Q: The target is a spore coat protein from Exiguobacterium, with this sequence: MKAQEILREIEKIYYWDARVLGFDCRYFGDEVLLIIEEENENYHHQIEFLGCIKVDISAPLDDRIVPVRELSRLQLPYFMHDVSITSYVLEETEVFVCNLIFPPASAEIHFTKIRIGKEYH

The starting minibinder is: GRPRLIVYDRRRRQELEVLSVFRELDIAAVMDEDGDVDYADVGDLEIIKDDVPSEYLREKLER

A: All structures and binding outcomes here are computed from models of the two proteins together, not measured.

Q: Does V52T+S54H reduce the binder's affinity for the target?

A: Yes, predicted affinity decreases. In the starting design, binder loop residue Val52 rests against target Ile65, and binder Ser54 hydrogen-bonds to target Asp63. The mutant has no reliable pose. Threonine adds polarity at a hydrophobic contact and histidine may be too bulky, but either could be responsible. The starting design remains the incumbent.

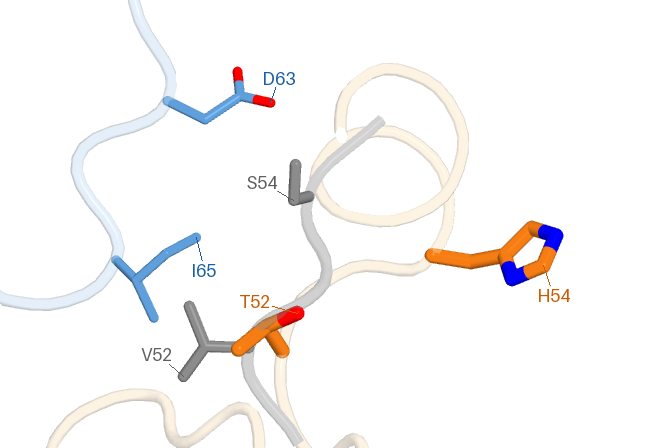
V52T+S54H laid onto the earlier pose near target Asp63 and Ile65, with old side chains gray, new ones orange and target residues blue. Here and below, any dashes link polar atoms that lie close in one sampled model; the text follows the consensus of the predictions, so the two can differ.

Q: Does E17D+F22W do anything to binding at all?

A: Not really, it's predicted to be about neutral. On the binder's second strand, Glu17 only grazes target Val66, and Asp17 makes no lasting contact. Trp22 keeps the old phenylalanine's contacts with target Asp62, Pro77 and Pro104 and adds Pro60. Elsewhere, gains and losses may offset each other: binder Tyr39 gains a hydrogen bond, for example, while binder Arg23 loses one. The incumbent stays.

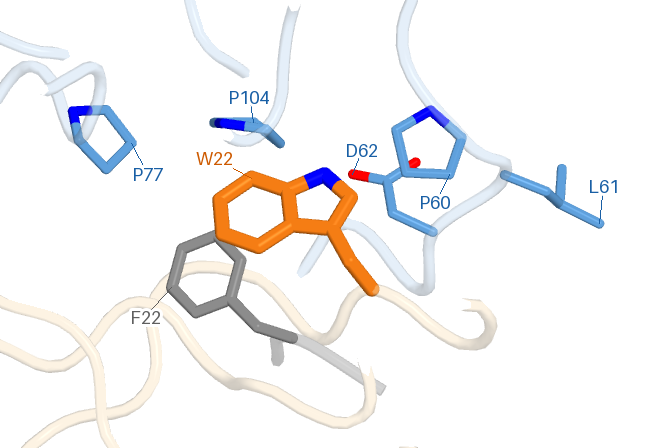
F22W with target Pro60, Asp62, Pro77 and Pro104.

Q: Rate L19N: helps, hurts, or neutral?

A: It hurts, by prediction. Binder Leu19, on the second strand, forms backbone hydrogen bonds with target Ile65 and Val66 while its side chain lies against Val66 and Leu71. With asparagine, the model finds no convincing placement. A polar amide probably suits these hydrophobic neighbours poorly, and it is not kept.

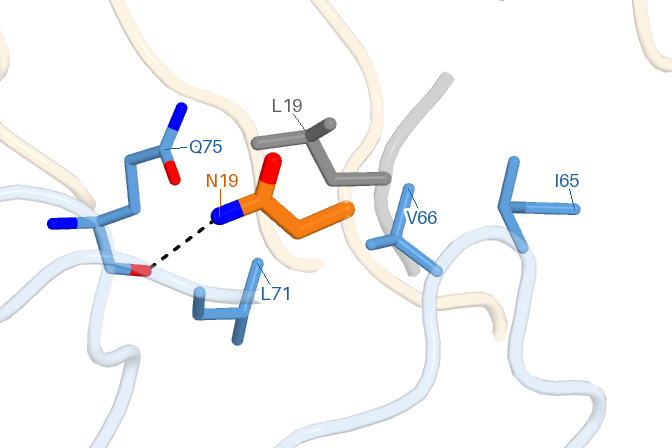
L19N with target Ile65, Val66 and Leu71.

Q: How does L5M+S20Y alter the way the binder recognises the target?

A: Modelled recognition worsens. Binder Leu5, on the first strand, touches target Ile65, and binder Ser20, on the second, hydrogen-bonds to the backbone of target Asp63. The mutant's pose is uncertain. Tyrosine could crowd the paired backbones, or flexible methionine could fit less snugly. Neither is carried forward.

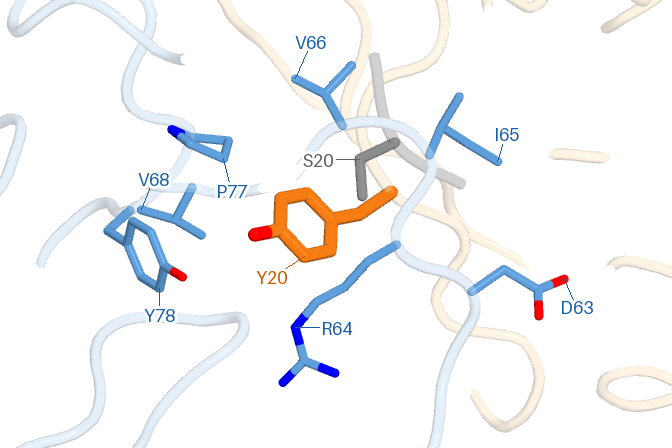
S20Y with target Asp63, Arg64 and Ile65.

Q: Does L5F+V21I reduce affinity?

A: Yes, computed affinity falls. Binder Val21 sits against target Asp63 and pairs with it backbone to backbone, while binder Leu5 meets target Ile65. Both replacements stay hydrophobic but add bulk, and no dependable complex emerges. Space may be tight at one or both positions. The incumbent stands.

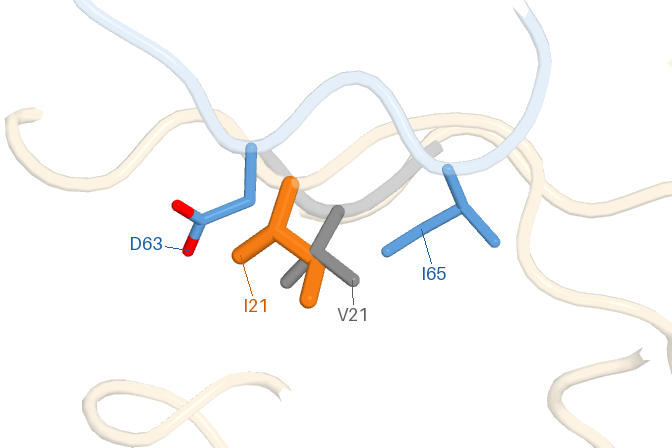
V21I with target Asp63 and Ile65.

Q: Does L19I+R23Y do anything to binding?

A: Yes, it is predicted to strengthen it. Binder Ile19 preserves leucine's backbone bonds and its packing on target Val66 and Leu71. In the binder's loop, Tyr23 trades arginine's salt bridge with target Asp63 for a hydrogen bond and packing there, while keeping its contacts with Asp62. Binder Gly35 and Val37 also gain backbone hydrogen bonds to target Gln75 and Arg19, respectively. The credit is shared, and this mutant becomes the incumbent.

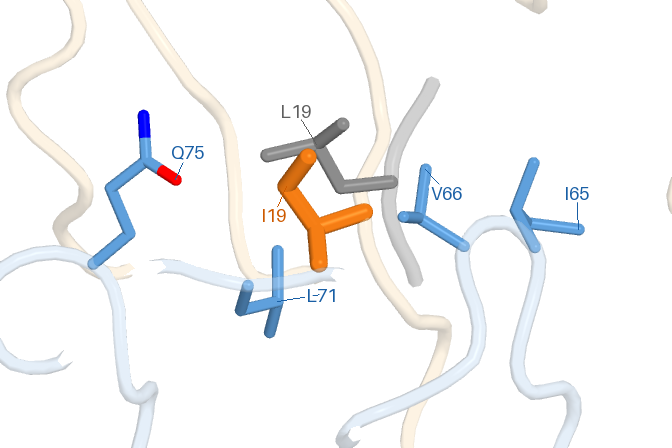
L19I with target Ile65, Val66 and Leu71.

Q: Rate V21R: helps, hurts, or neutral?

A: It hurts badly in the predictions. Binder Val21 supplies a backbone hydrogen bond to target Asp63. Arginine might seem a natural partner for that aspartate, yet the mutant has no trustworthy pose. The contacts don't show why, though valine's preference for strands may help hold the backbone in place. Val21 stays.

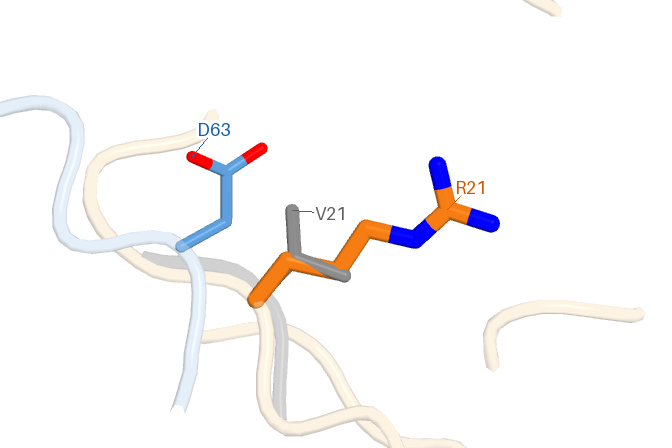
V21R beside target Asp63.

Q: How does Y23N alter recognition?

A: Predicted recognition worsens sharply. Binder Tyr23 lies against target Asp62 and Asp63 and hydrogen-bonds to both. With asparagine, the binder cannot be placed with confidence. An amide can hydrogen-bond too, so the ring's reach and packing surface probably matter. Tyrosine is retained.

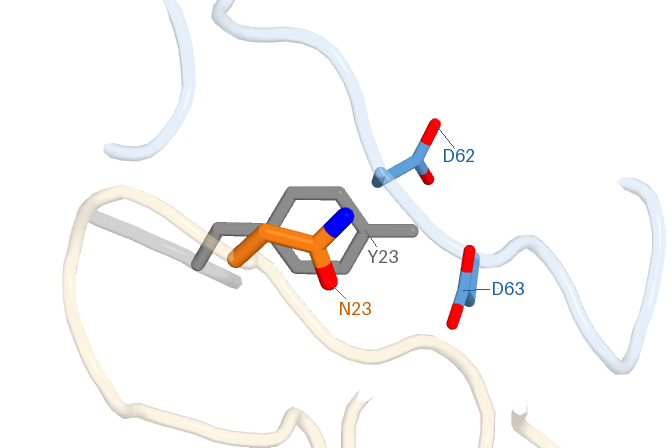
Y23N with target Asp62 and Asp63.

Q: Does L5V+Y23R reduce affinity?

A: Yes, modelled affinity drops steeply, and no clear pose remains. Valine shortens the binder side chain that reaches target Ile65, while arginine removes the ring lying on target Asp62 and Asp63. The starting design does dock with Arg23, so arginine alone may not explain the loss. The incumbent is unchanged.

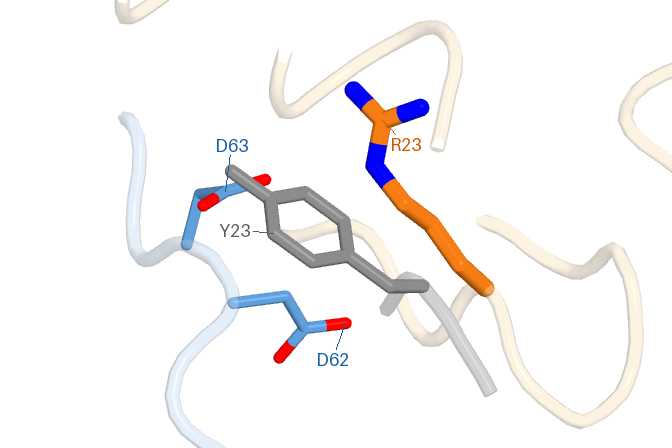
Y23R beside target Asp62 and Asp63.

Q: Does Y39F do anything to binding?

A: Yes, the prediction is that it strengthens it. In the incumbent, Tyr39 on the binder's fourth strand hydrogen-bonds to the backbone of target Pro77 and Pro103 and touches Pro77 and Phe79. Phenylalanine gives up those bonds but nestles against Pro77, Phe79, Pro103 and Pro104. Without its hydroxyl, the ring seems to settle better into this hydrophobic patch. This is the new incumbent.

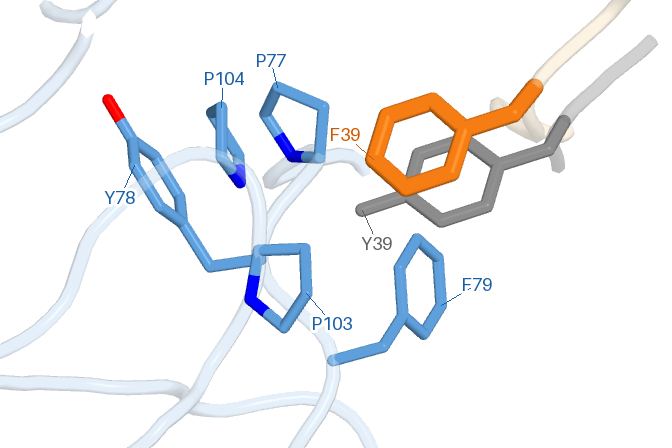
Y39F with target Pro77, Phe79, Pro103 and Pro104.

Q: Rate Y23R+S54H: helps, hurts, or neutral?

A: It is predicted to hurt a great deal. Binder Tyr23 now pairs with the backbone of target Leu61 and covers Leu61, Asp62 and Asp63. Both it and binder Ser54 hydrogen-bonds to Asp63. The mutant changes these two partners of one aspartate at once and yields no credible pose, so the blame can't be divided. Both replacements are dropped.

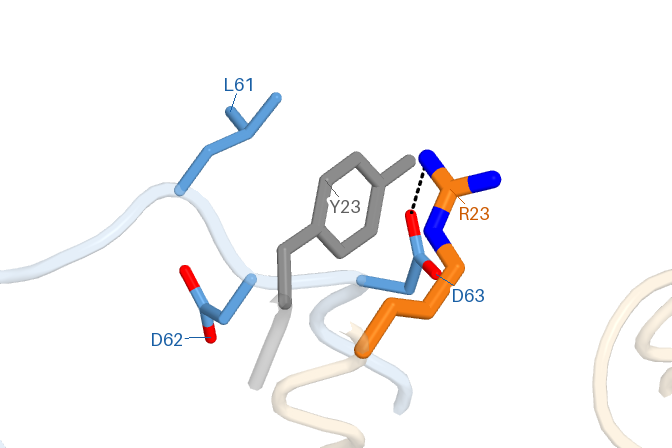
Y23R with target Leu61, Asp62 and Asp63.

Q: How does F22M+V52F alter recognition?

A: Computed recognition becomes far worse. Binder Phe22 rests on target Pro60, Asp62 and Pro104, and binder Val52 on target Ile65. The mutant's placement is unresolved. Methionine lacks a flat face to lay against prolines, and phenylalanine may overfill valine's space; either could contribute. The incumbent holds.

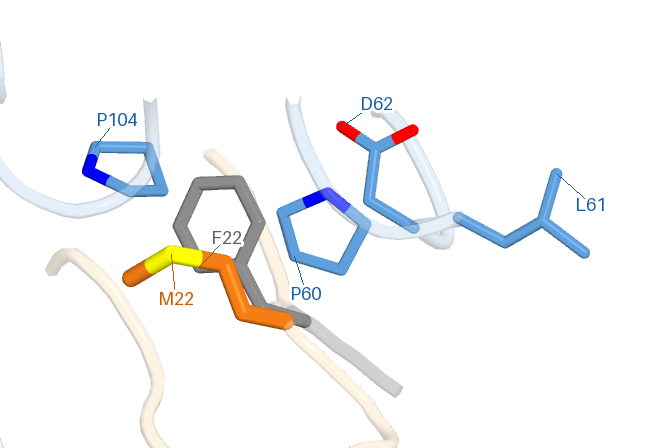
F22M laid onto the earlier pose, with target Pro60, Asp62 and Pro104.

Q: Does I19Q reduce affinity?

A: Yes, predicted affinity falls a long way. Binder Ile19 pairs with the target's backbone at Ile65 and Val66 and leans on Val66 and Leu71. Glutamine, like asparagine before it, leaves no reliable pose. Two amides of different lengths faring poorly suggests that this spot needs a hydrophobic side chain. Ile19 stays.

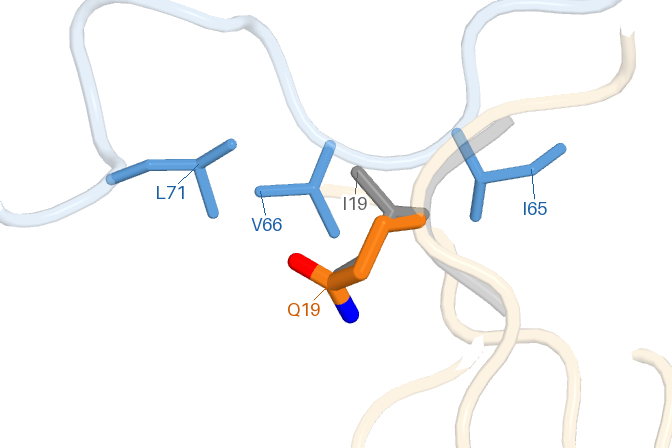
I19Q laid onto the earlier pose, with target Ile65, Val66 and Leu71.

Q: Does S20D+F22Y do anything to binding?

A: Yes, it greatly strengthens predicted binding. Binder Ser20 hydrogen-bonds to target Asp62 and the backbone of Asp63. Asp20 instead engages target Arg64 through a salt bridge, a hydrogen bond to its backbone and packing, despite lying near the like-charged Asp62. Binder Tyr22 keeps phenylalanine's contacts with target Asp62 and Pro104 but loses Pro60. The salt bridge is a plausible source of the gain, though neither replacement is tested alone. The pair joins the incumbent.

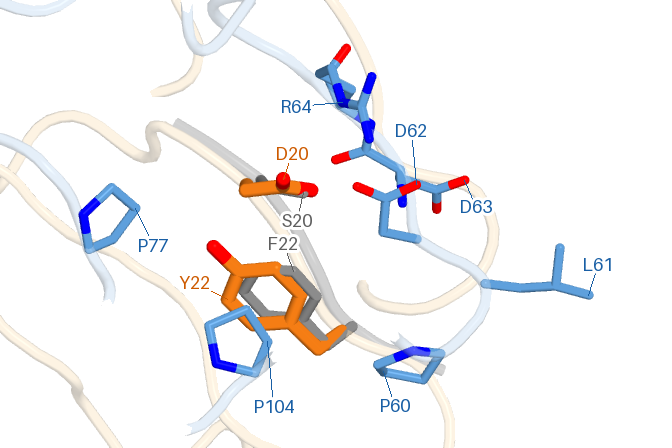
S20D+F22Y with target Pro60, Asp62, Arg64 and Pro104.

Q: Rate F39Y: helps, hurts, or neutral?

A: It hurts heavily, according to the model. Binder Phe39 contacts target Pro77, Phe79 and Pro103. Tyrosine restores the hydrogen bonds to the two prolines' backbones, but packs only against Phe79. Both directions of this swap therefore suggest that close nonpolar contact is worth more here than those bonds. Phe39 is kept.

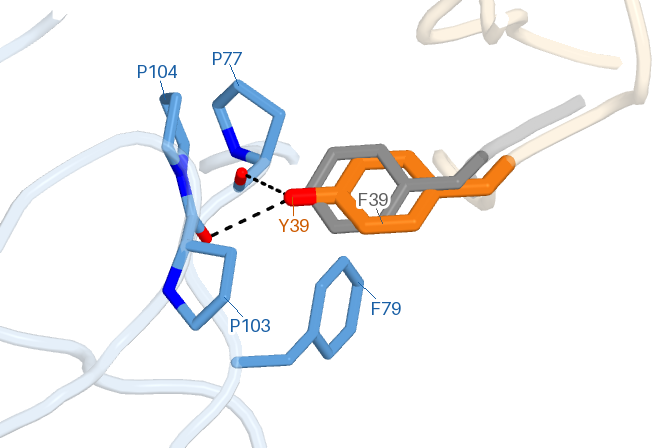
F39Y with target Pro77, Phe79 and Pro103.

Q: How does Y22V+V37A alter recognition?

A: Recognition is predicted to deteriorate severely. Binder Tyr22 lies on target Asp62 and Pro104. Binder Val37, on the fourth strand, touches target Gln75 and Pro77, and its backbone hydrogen-bonds to target Arg19. Both side chains shrink, and no convincing complex remains. Lost packing at either position could be the cause, and the incumbent stays.

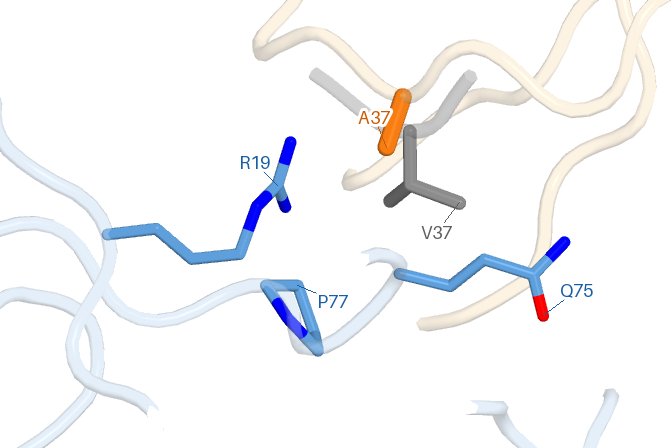
V37A laid onto the earlier pose, with target Arg19, Gln75 and Pro77.

Q: Which design comes out best overall?

A: The incumbent carrying L19I+S20D+F22Y+R23Y+Y39F. It has a confidently modelled interface and is predicted to bind far better than the start. Its sequence is: GRPRLIVYDRRRRQELEVIDVYYELDIAAVMDEDGDVDFADVGDLEIIKDDVPSEYLREKLER

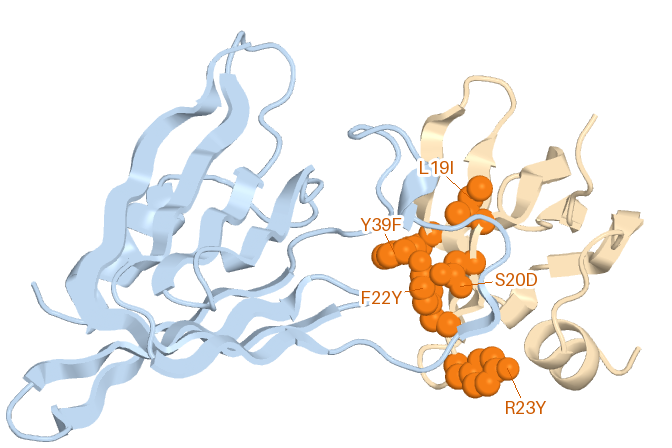
The whole final complex, with the target pale blue, the binder pale orange and side chains that differ from the start as orange spheres.

Q: What does this target want from a binder?

A: The predictions favor a binder whose second strand and following loop run along target Leu61 to Val66, making backbone hydrogen bonds from binder positions 19, 21 and 23. They favor isoleucine or leucine at 19 against target Val66 and Leu71, valine at 21, and tyrosine at 23 across target Leu61, Asp62 and Asp63. Aspartate at 20, facing target Arg64, does best together with tyrosine at 22, where every well-placed design has an aromatic ring near target Pro104.

On the binder's fourth strand, they favor phenylalanine at 39 for the patch around target Pro77, Phe79 and Pro103. Binder Val37 beside that patch, Leu5 and Val52 on target Ile65, and Ser54 at target Asp63 look worth keeping, though the evidence comes only from paired replacements.

The clearest things to avoid, by these predictions, are polar amides at binder position 19, arginine at 21, asparagine at 23 and a hydroxyl on the ring at 39.